Engineer: The target is a putative tellurite resistance protein from Caudoviricetes.
Target sequence: MFNLFKKKARNAAAEVKKFERKDLMEATVGIAVLIMWADGNAEDSERDKIAKVLANNPALAAFGPEVQSTFNRFDSLCKESGFMLAKVSIMREIQDVKGDPREMEDVLVTGLTVALADGELEEPEEKILRQVATAFGLRIDDYL
Starting nanobody, numbered straight along the chain: EVQLVESGGGLVQAGGSLRLSCVASGIDVSKRVMAWYRQPPGNERDWVATIIRKIKYYADSVKGRFTVSRDNAKNTLYLQMNSLEPEDTATYYCWDLANDIWGQGTLVTVSS

Structure prediction before any mutation:
């Protein structure tokens, strides 16, 4: 788990891993947006909460404005194309971390943390988490 | 009203063990992201452990020695601390992510 719960200073080592971290950044933002849209709607209060969770993730700090632009791109895709078509595209982005067990777990646990940010895991959010876990070859029940 | 109440702190010799408890009211511990933090004397609050459903994460300094767990029937979060070191001396707090609420803390003192 990237240090969602620990304060960290940014350092030069993060830039050495840019390509792997870009895939991780996109997958992390992607699952957060899917969770946000899980019931077919995204409220502004939920957008603010999810933006806060993402902003406090130190693994994403190296990307600066790219985190927000990726969030906006996926959010607009959900709004403009409809959630079901957007989900197919965003799920492909999420699967770019497939094959890296630490990154796959970080993405899945970030999604679970976002879903629990207001205290309860809703059925549509659980369905998305289950689909991502299945795509990663993981059993969601090991995490629930 | 949500409340978190830590207990179980005390004085223990190095190498010893303690189990901290965090009794929650107003929330269901089983449905929350919850964490333990500690504040050493004169220092900032440090993250210790987090539990997210079945997933548990630990700071490197406590990994292998501390275990976070919960008893859903008692609505209680636990921190089992083994092989305690003087560096573990701190006030320990439990935290609920969703409400951003802390307990009052319980002091752990590890003597040489």
């Amino acid at each position: 788990m990237f240090n969602l719960f620990k304060k960290k200073a940014r350092n030069a080592a993060a830039e050495v891993k840019k390509f792997e971290r870009k895939d991780l950044m996109e997958a992390t933002v992607g699952i957060a947006v899917l969770i946000m849209w899980a019931d077919g709607n995204a409220e502004d209060s939920e957008r603010d909460k999810i933006a806060k969770v993402l902003a406090n993730n130190p693994a994403l700090a190296a990307f600066g404005p790219e985190v927000q632009s990726t969030f906006n791109r996926f959010d607009s895709l959900c709004k403009e194309s409809g959630f079901m078509l957007a989900k197919v595209s965003i799920m492909r982005e999420i699967q770019d971390v497939k094959g890296d067990p630490r990154e796959m777990e970080d993405v899945l646990v970030t999604g679970l943390t976002v879903a629990l940010a207001d205290g309860e895991l809703e059925e549509p959010e659980e369905k998305i988490l289950r689909q991502v876990a299945t795509a990663f070859g993981l059993r969601i029940d090991d995490y629930l | 009203e949500v409340q978190l109440v830590e207990s179980g702190g005390g004085l223990v010799q190095a190498g010893g063990s303690l189990r901290l408890s965090c009794v929650a009211s107003g929330i269901d511990v089983s449905k929350r992201v919850m964490a333990w933090y500690r504040q050493p004397p004169g220092n900032e609050r440090d993250w210790v452990a987090t539990i997210i459903r079945k997933i548990k994460y630990y700071a490197d300094s406590v990994k292998g020695r501390f275990t976070v767990s919960r008893d859903n029937a008692k609505n209680t979060l636990y921190l089992q601390m083994n092989s305690l070191e003087p560096e573990d001396t701190a006030t320990y707090y439990c935290w609920d992510l969703a409400n951003d609420i802390w307990g009052q803390g319980t002091l752990v003192t590890v003597s040489s």
Structures and outcomes alike are computed, not measured: the effect of each change is inferred from how a structure prediction model scores the interface. The first mutant is Arg53Leu, in CDR2. How does it compare with the starting design, our first parent?

Analyst: It comes out ahead in the prediction, so Leu53 is carried forward. Arg53 lies against the target's Leu144 alone, while Leu53 reaches Leu112, Leu116 and Leu144. Nearby, the side chain of the binder's Lys54 gains a hydrogen bond to the backbone of Leu144, though Arg32 loses its contact with Gly119. A likely reason is that a nonpolar side chain suits this cluster of leucines better than a charged one.

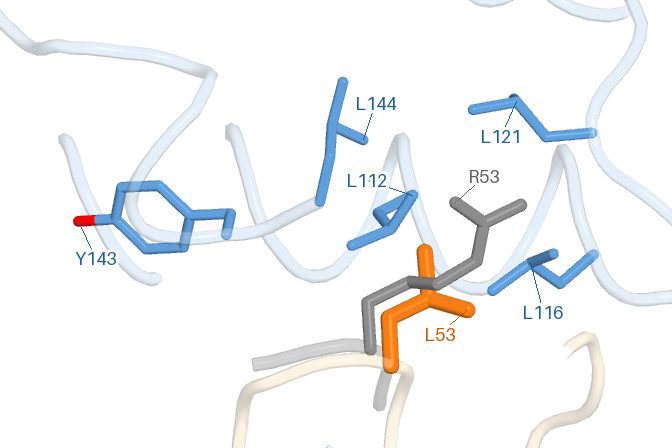
Close-up of Arg53Leu, with the old side chain in gray, the new one in orange and the target's Leu112, Leu116, Leu121, Tyr143 and Leu144 in blue. Dashes in these pictures mark polar contacts in a single prediction; some don't hold up in repeat predictions, and the text doesn't count them.

Engineer: Next is a mutant with four changes: Val33Trp/Thr50Trp/Ile55Leu/Asp100Ile. Position 33 is in CDR1, 50 and 55 are in CDR2, and 100 is in CDR3. What happens?

Analyst: This one falls far behind the parent, which stays as it is. In the parent, Val33 touches the target's Phe5 and Leu116, Thr50 touches Phe5, and Ile55 rests against Tyr143. Asp100 has no steady contact. The mutant's placement on the target is too uncertain for any new contact to be read. Two tryptophans add a great deal of bulk, which may be hard to accommodate, but the four changes can't be separated.

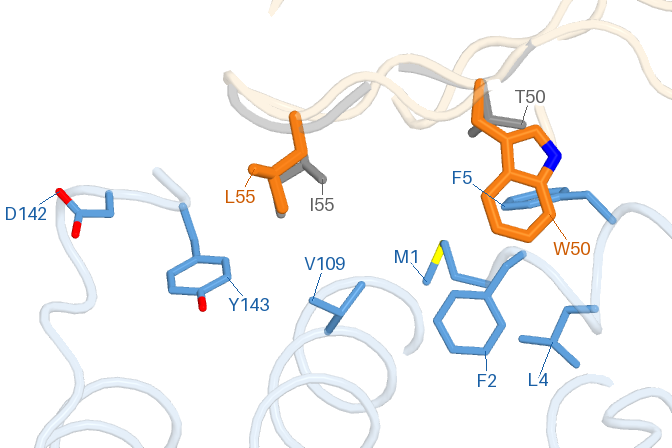
Close-up of Ile55Leu and Thr50Trp, laid onto the earlier design's pose, with the target's Phe5, Val109, Asp142 and Tyr143 among the residues drawn.

Engineer: Now Arg32Tyr/Leu53Trp, one change in CDR1 and one in CDR2. Both bring in an aromatic ring. Does that help?

Analyst: No, the mutant is far behind in the prediction, and the parent stands. Arg32 only grazes the target's Gly119, whereas Leu53 sits among Leu112, Leu116 and Leu144. Again the model settles on no reliable placement, so the replacements have no contacts to describe. Tryptophan is nonpolar but much larger than leucine, and size may be the trouble at 53. The pair doesn't show which change matters more.

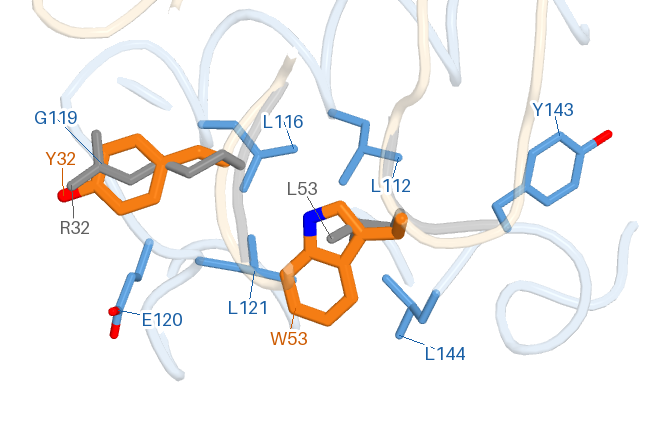
Close-up of Leu53Trp and Arg32Tyr, laid onto the earlier design's pose, with the target's Leu112, Leu116, Gly119 and Leu144 among the residues drawn.

Engineer: Take Arg32Asn/Lys54Arg. The CDR1 change removes a charge, and the CDR2 change keeps one. Where does it land?

Analyst: Behind the parent, though not by a large margin, so neither change is kept. Asn32 grazes Gly119 much as Arg32 does. Lys54 has more to lose: its side chain hydrogen-bonds to the backbone of the target's Asp141 and Leu144, and it also lies against Tyr143 and Leu144. Arg54 keeps the Leu144 contacts and a backbone-to-backbone hydrogen bond with Tyr143, but gives up the bond to Asp141 and the packing against Tyr143. Tyr37 picks up the target's Lys8. Since arginine is also positive, charge alone doesn't explain the result; the lost contacts may.

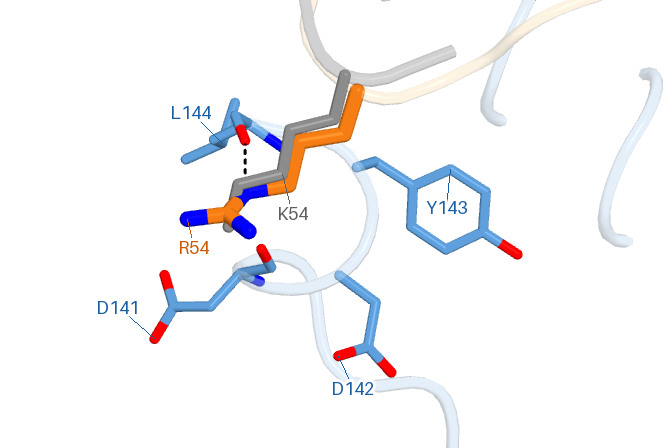
Close-up of Lys54Arg beside the target's Asp141, Asp142, Tyr143 and Leu144.

Engineer: The next mutant is Arg32Lys/Ile52Asn/Leu53Tyr/Leu97Ile, which spans all three CDRs. How does it fare?

Analyst: Far behind in the prediction, and the parent is unchanged. Before the changes, Ile52 contacts the target's Leu112, Leu53 covers its three leucines, and Leu97 in CDR3 meets Ala117. Afterwards the predicted placement can't be trusted, so those contacts have no readable successors. Polar asparagine is a doubtful match for Leu112, which may contribute, but no single change can be blamed.

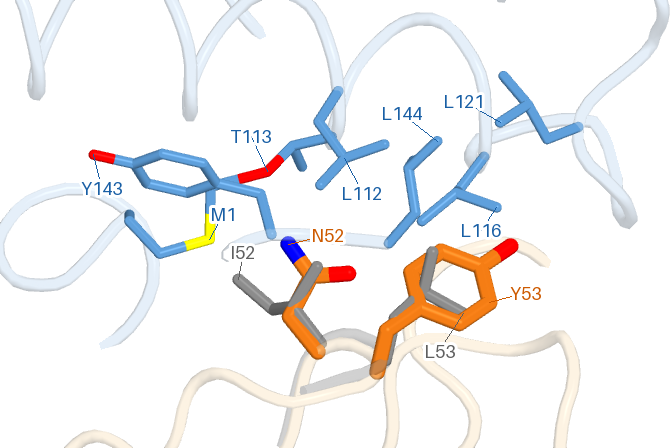
Close-up of Leu53Tyr and Ile52Asn, laid onto the earlier design's pose, with the target's Leu112, Thr113, Leu116 and Leu144 among the residues drawn.

Engineer: A single change now, Lys31His in CDR1. What does histidine do there?

Analyst: It puts the mutant behind the parent, so Lys31 stays. Lysine lies along the target's Glu120 and forms a salt bridge with it. His31 loses that partner and merely brushes Leu116 and Gly119, while the neighboring Val33 gains a contact with Thr113. Histidine is mostly uncharged at neutral pH, so it is probably a weaker match for an acidic glutamate.

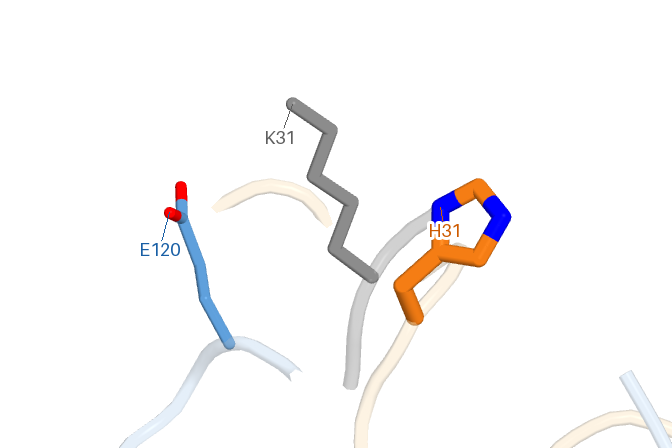
Close-up of Lys31His beside the target's Glu120.

Engineer: Four together again: Val33Phe/Thr50Asn/Ile55Val/Asp100Glu, at the same positions as the earlier set of four. What is the result?

Analyst: Ahead of the parent, and all four changes are carried forward. Phe33 trades the target's Phe5 for Thr113 and keeps Leu116. Asn50 has no steady contact, Val55 still meets Tyr143, and Glu100 forms a salt bridge with the target's Lys52. Elsewhere, Arg32 regains Gly119, Lys54 adds Asp142, and Tyr57 hydrogen-bonds to Glu105. Trp47 and Trp95 lose their contacts with Lys6 and Phe5. Phenylalanine's larger nonpolar surface may help at 33, but the gain belongs to the set.

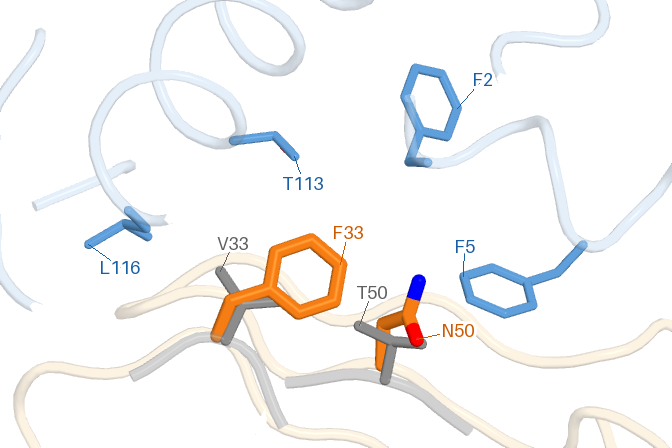
Close-up of Val33Phe and Thr50Asn, with the target's Phe2, Phe5, Thr113 and Leu116 drawn.

Engineer: On that new parent, Leu53Lys/Lys54Gln moves the positive charge one place along CDR2. Does the interface tolerate it?

Analyst: The prediction puts it far behind, so the parent keeps Leu53 and Lys54. Lys53 still touches the target's Leu112 and Leu144 but loses Leu116. Gln54 retains the hydrogen bonds to the backbone of Asp141 and Leu144, yet no longer contacts Asp142. A charged side chain among leucines is a plausible cost. Even so, most contacts survive, and they don't fully account for so large a drop.

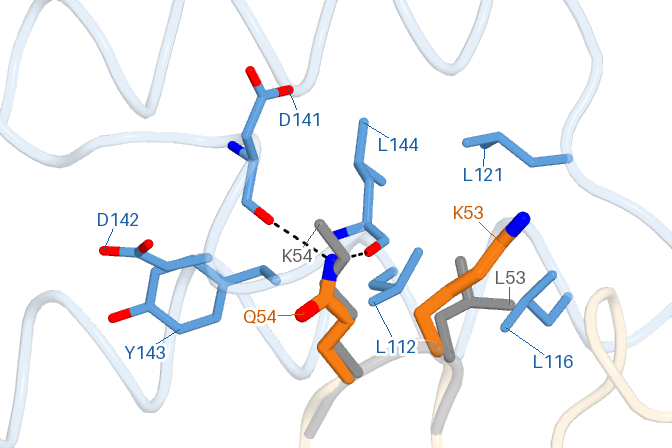
Close-up of Lys54Gln and Leu53Lys, with the target's Leu112, Leu116, Asp141, Asp142 and Leu144 among the residues drawn.

Engineer: Lys54Pro changes position 54 alone. What does that show?

Analyst: The mutant drops far behind, and this time the effect belongs to one change. Lys54 bonds to the backbone of the target's Asp141 and Leu144, contacts Asp142, Tyr143 and Leu144, and shares a backbone-to-backbone hydrogen bond with Tyr143. With proline, the model no longer finds a dependable placement. Proline lacks the long, charged side chain behind many of those contacts, which probably explains much of the loss. The parent remains.

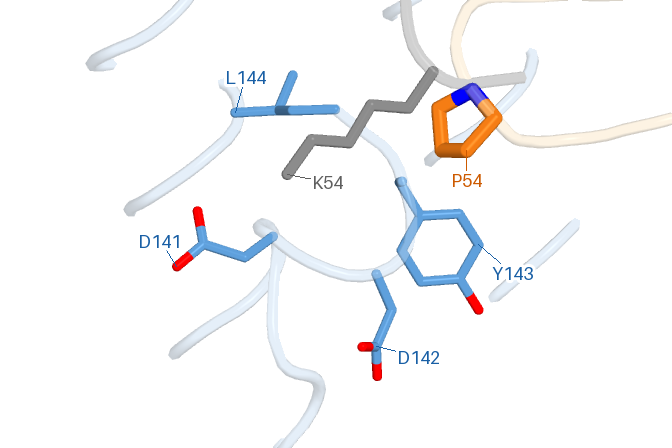
Close-up of Lys54Pro beside the target's Asp141, Asp142, Tyr143 and Leu144.

Engineer: Phe33Thr/Ala98Leu shrinks a CDR1 side chain and enlarges one in CDR3. What comes of it?

Analyst: It ends up far behind, and neither change is adopted. The binder shifts on the target. Thr33 makes only slight contact with the target's Thr113 and loses Leu116, while Leu98 meets Ala117 instead of Asp118. The shift costs Lys31 its contact with Glu120, Arg32 its contact with Gly119, and Ile52 its contact with Leu112. New contacts appear from Trp47 to Pro58, Ile52 to Val109 and Val55 to Glu105, without making up the difference. Threonine is smaller and more polar than phenylalanine, a likely handicap beside Leu116, but the two changes aren't isolated.

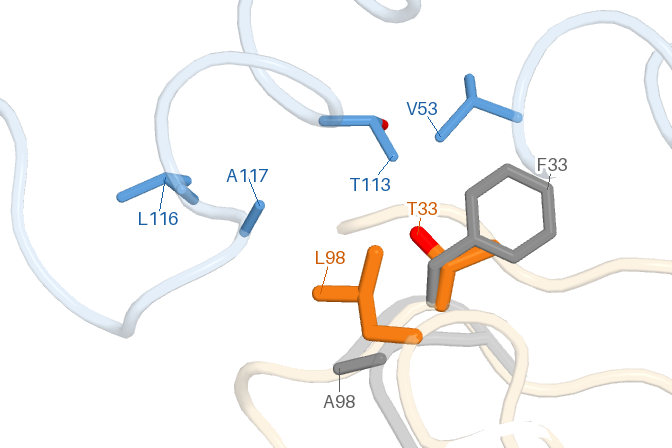
Close-up of Ala98Leu and Phe33Thr, with the old binder laid onto the new pose and the target's Val53, Thr113, Leu116 and Ala117 drawn.

Engineer: Then Lys31Arg/Arg32Thr/Leu53Met/Ala98Met. Is this set any different?

Analyst: This mutant is also far behind, so the parent holds, and the binder again moves on the target. Arg31 does well locally, with a salt bridge to Glu120 and a side-chain hydrogen bond to the backbone of Gly119. Thr32 has no steady contact, Met53 swaps the target's Leu144 for Val109, and Met98 leaves Asp118 for Val53 and Ala117. Ile52 turns from Leu112 to Val109, Tyr57 gains Asp106, Phe33 loses Leu116, and Lys54 loses its bond to Asp141. The larger side chain at 98 may be what displaces the binder, though the set leaves that open.

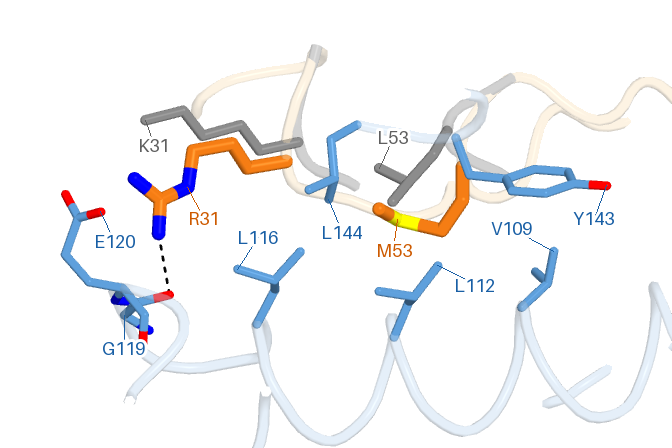
Close-up of Leu53Met and Lys31Arg, with the old binder laid onto the new pose and the target's Leu112, Leu116, Gly119, Glu120 and Leu144 among the residues drawn.

Engineer: Phe33Leu/Ile52Leu/Lys54Arg/Tyr57Phe makes four fairly conservative changes, the first in CDR1 and the rest in CDR2. Does similarity protect it?

Analyst: It doesn't. The mutant is far behind in the prediction, and none of the four is kept. The parent's Phe33 touches the target's Thr113 and Leu116, Ile52 touches Leu112, Lys54 holds the Asp141 to Leu144 stretch, and Tyr57 bonds to Glu105 and rests on Val109. No trustworthy placement emerges for the mutant. With no contacts to compare and only mild changes in chemistry, the cause stays unexplained.

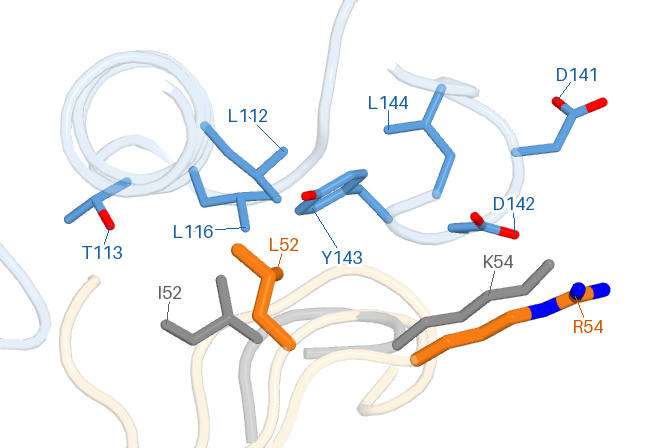
Close-up of Ile52Leu and Lys54Arg, laid onto the earlier design's pose, with the target's Leu112, Thr113, Leu116, Asp141 and Leu144 among the residues drawn.

Engineer: What about Arg32Leu/Lys54Tyr, which removes a positive charge from CDR1 and another from CDR2?

Analyst: Far behind once more, with the parent unchanged. Arg32 meets the target's Gly119, and Lys54 carries its usual network around Asp141, Asp142, Tyr143 and Leu144. The mutant's placement is too unsure to show what replaces them. Losing positive charge near two aspartates is a reasonable suspect, but the changes come as a pair.

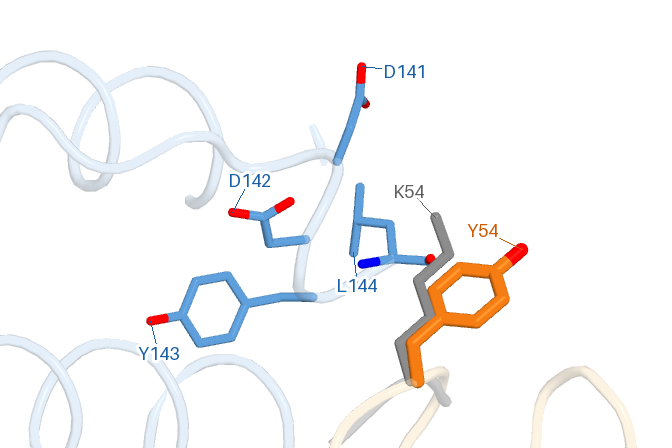
Close-up of Lys54Tyr, laid onto the earlier design's pose, with the target's Asp141, Asp142, Tyr143 and Leu144 drawn.

Engineer: Back to CDR1 with a single change, Lys31Asn. How does asparagine do?

Analyst: It comes out behind, by a moderate step rather than a collapse, so Lys31 stays. Instead of lying firmly against the target's Glu120, Asn31 makes only glancing contact with Leu116, Gly119, Glu120 and Leu121. Arg32 loses Gly119, and the binder's own Asp28 ends up near Glu120, like charge facing like. Asparagine is neutral, so it probably can't offset the glutamate's charge as lysine does.

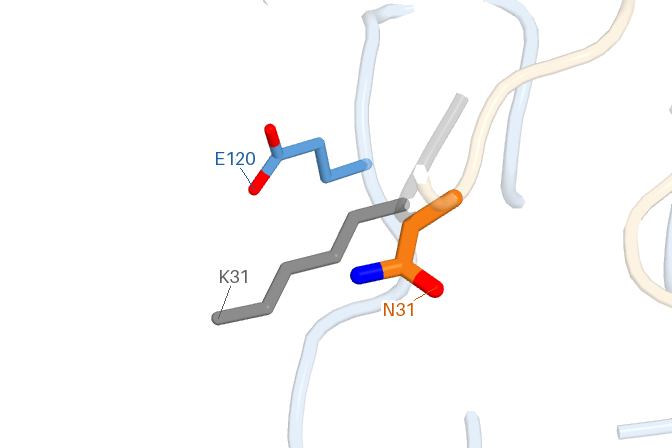
Close-up of Lys31Asn beside the target's Glu120.

Engineer: Ile52Met/Tyr57Gln changes two CDR2 positions. Where does this mutant come out?

Analyst: Ahead of the parent, so Met52 and Gln57 are carried forward. Ile52 contacts only the target's Leu112, while Met52 spans Leu112, Thr113 and Leu116. Gln57 loses the hydrogen bond to Glu105 and just skims Val109, and Leu53 gives up Leu116. Methionine's longer nonpolar side chain may outweigh those losses, though the pair doesn't prove it.

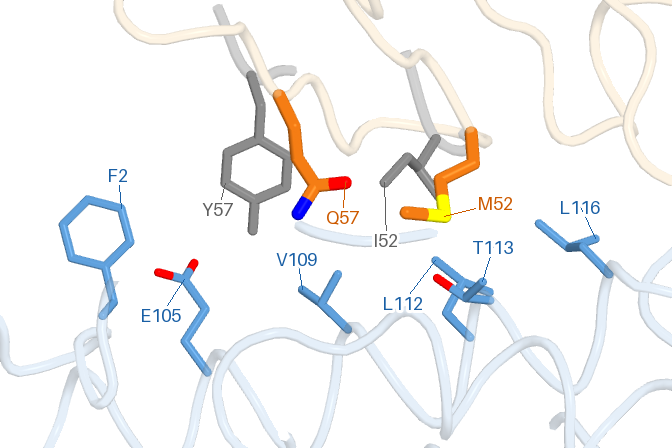
Close-up of Ile52Met and Tyr57Gln, with the target's Glu105, Val109, Leu112, Thr113 and Leu116 among the residues drawn.

Engineer: On this latest parent, Leu53Val makes one nonpolar side chain shorter. Is that a small matter?

Analyst: Not in the prediction, where it lands far behind, and Leu53 is kept. Both leucine and valine touch the target's Leu144, so the listed contact is the same before and after. Valine's smaller nonpolar surface may cover the site less well, but the contacts don't explain a drop this large.

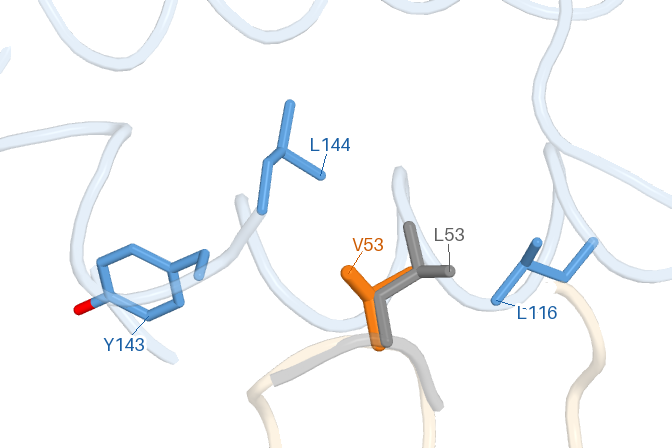
Close-up of Leu53Val, with the old binder laid onto the new pose and the target's Leu116, Tyr143 and Leu144 drawn.

Engineer: And Lys31Phe, alone, in CDR1?

Analyst: It is far behind, and the parent stays. Lys31 rests against the target's Glu120, whereas the phenylalanine mutant has no placement reliable enough to interpret. An uncharged aromatic ring offers nothing to pair with glutamate's charge, which probably counts against it.

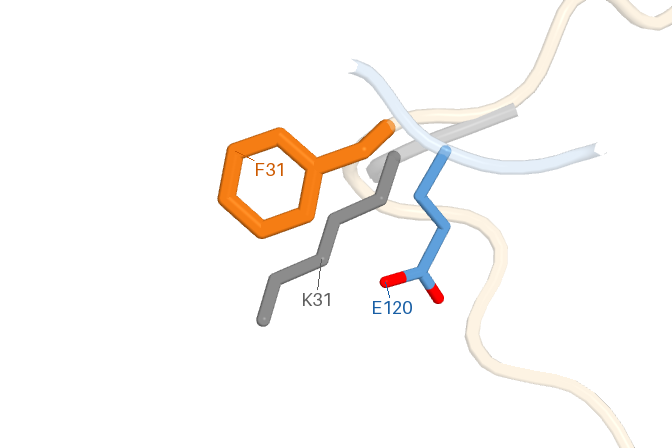
Close-up of Lys31Phe, laid onto the earlier design's pose, beside the target's Glu120.

Engineer: Which design is the overall best, and what does it carry?

Analyst: It is the Ile52Met/Tyr57Gln mutant, which also holds Arg53Leu and Val33Phe/Thr50Asn/Ile55Val/Asp100Glu. It comes out far ahead of the starting design, and its predicted interface is a confident one.
Final design: EVQLVESGGGLVQAGGSLRLSCVASGIDVSKRFMAWYRQPPGNERDWVANIMLKVKQYADSVKGRFTVSRDNAKNTLYLQMNSLEPEDTATYYCWDLANEIWGQGTLVTVSS

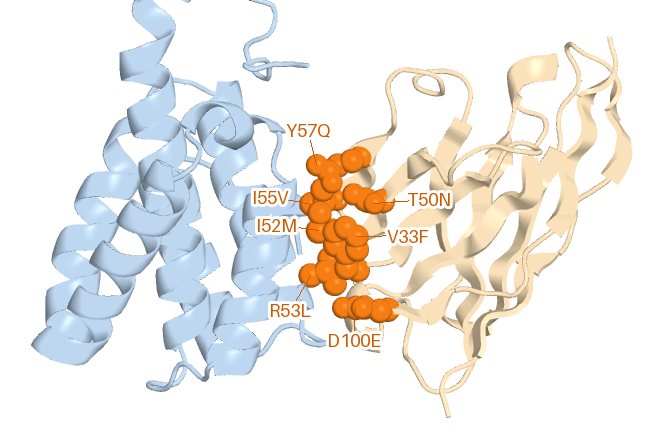
The whole final complex, with the target in pale blue, the binder in pale orange and the side chains that differ from the start as orange spheres.

Engineer: So what does this target want from a binder?

Analyst: The predictions favor a nonpolar center flanked by positive charge. At the center, Phe33, Met52 and Leu53 cover the target's Leu112, Thr113, Leu116 and Leu144. Position 53 gives the clearest lesson: leucine beats both arginine and valine in single changes, and sets carrying tryptophan, tyrosine, lysine or methionine there all fall far behind. Phe33 and Met52 arrive in company, so support for them is less direct.

On one flank, Lys31 suits the target's Glu120. Histidine, asparagine and phenylalanine each do worse there alone; arginine keeps the salt bridge, but only within a losing set. On the other, Lys54 holds the stretch from Asp141 to Leu144. Proline fails there by itself, and arginine, glutamine and tyrosine appear only in losing combinations.

Smaller contacts complete the surface. Val55 meets Val109 and Tyr143, Leu97 meets Ala117, and Arg32 touches Gly119, though its replacements are never tested alone. Ala98 sits by Asp118, with a backbone hydrogen bond to the target's Lys49. Keeping it small looks prudent, since both sets with a larger side chain there shift the binder. Tyr57's bond to Glu105 seems dispensable, at least when Met52 arrives with its loss.

What to avoid, then, is charge or excess bulk at 53, loss of positive charge at 31, and casual replacement of Lys54.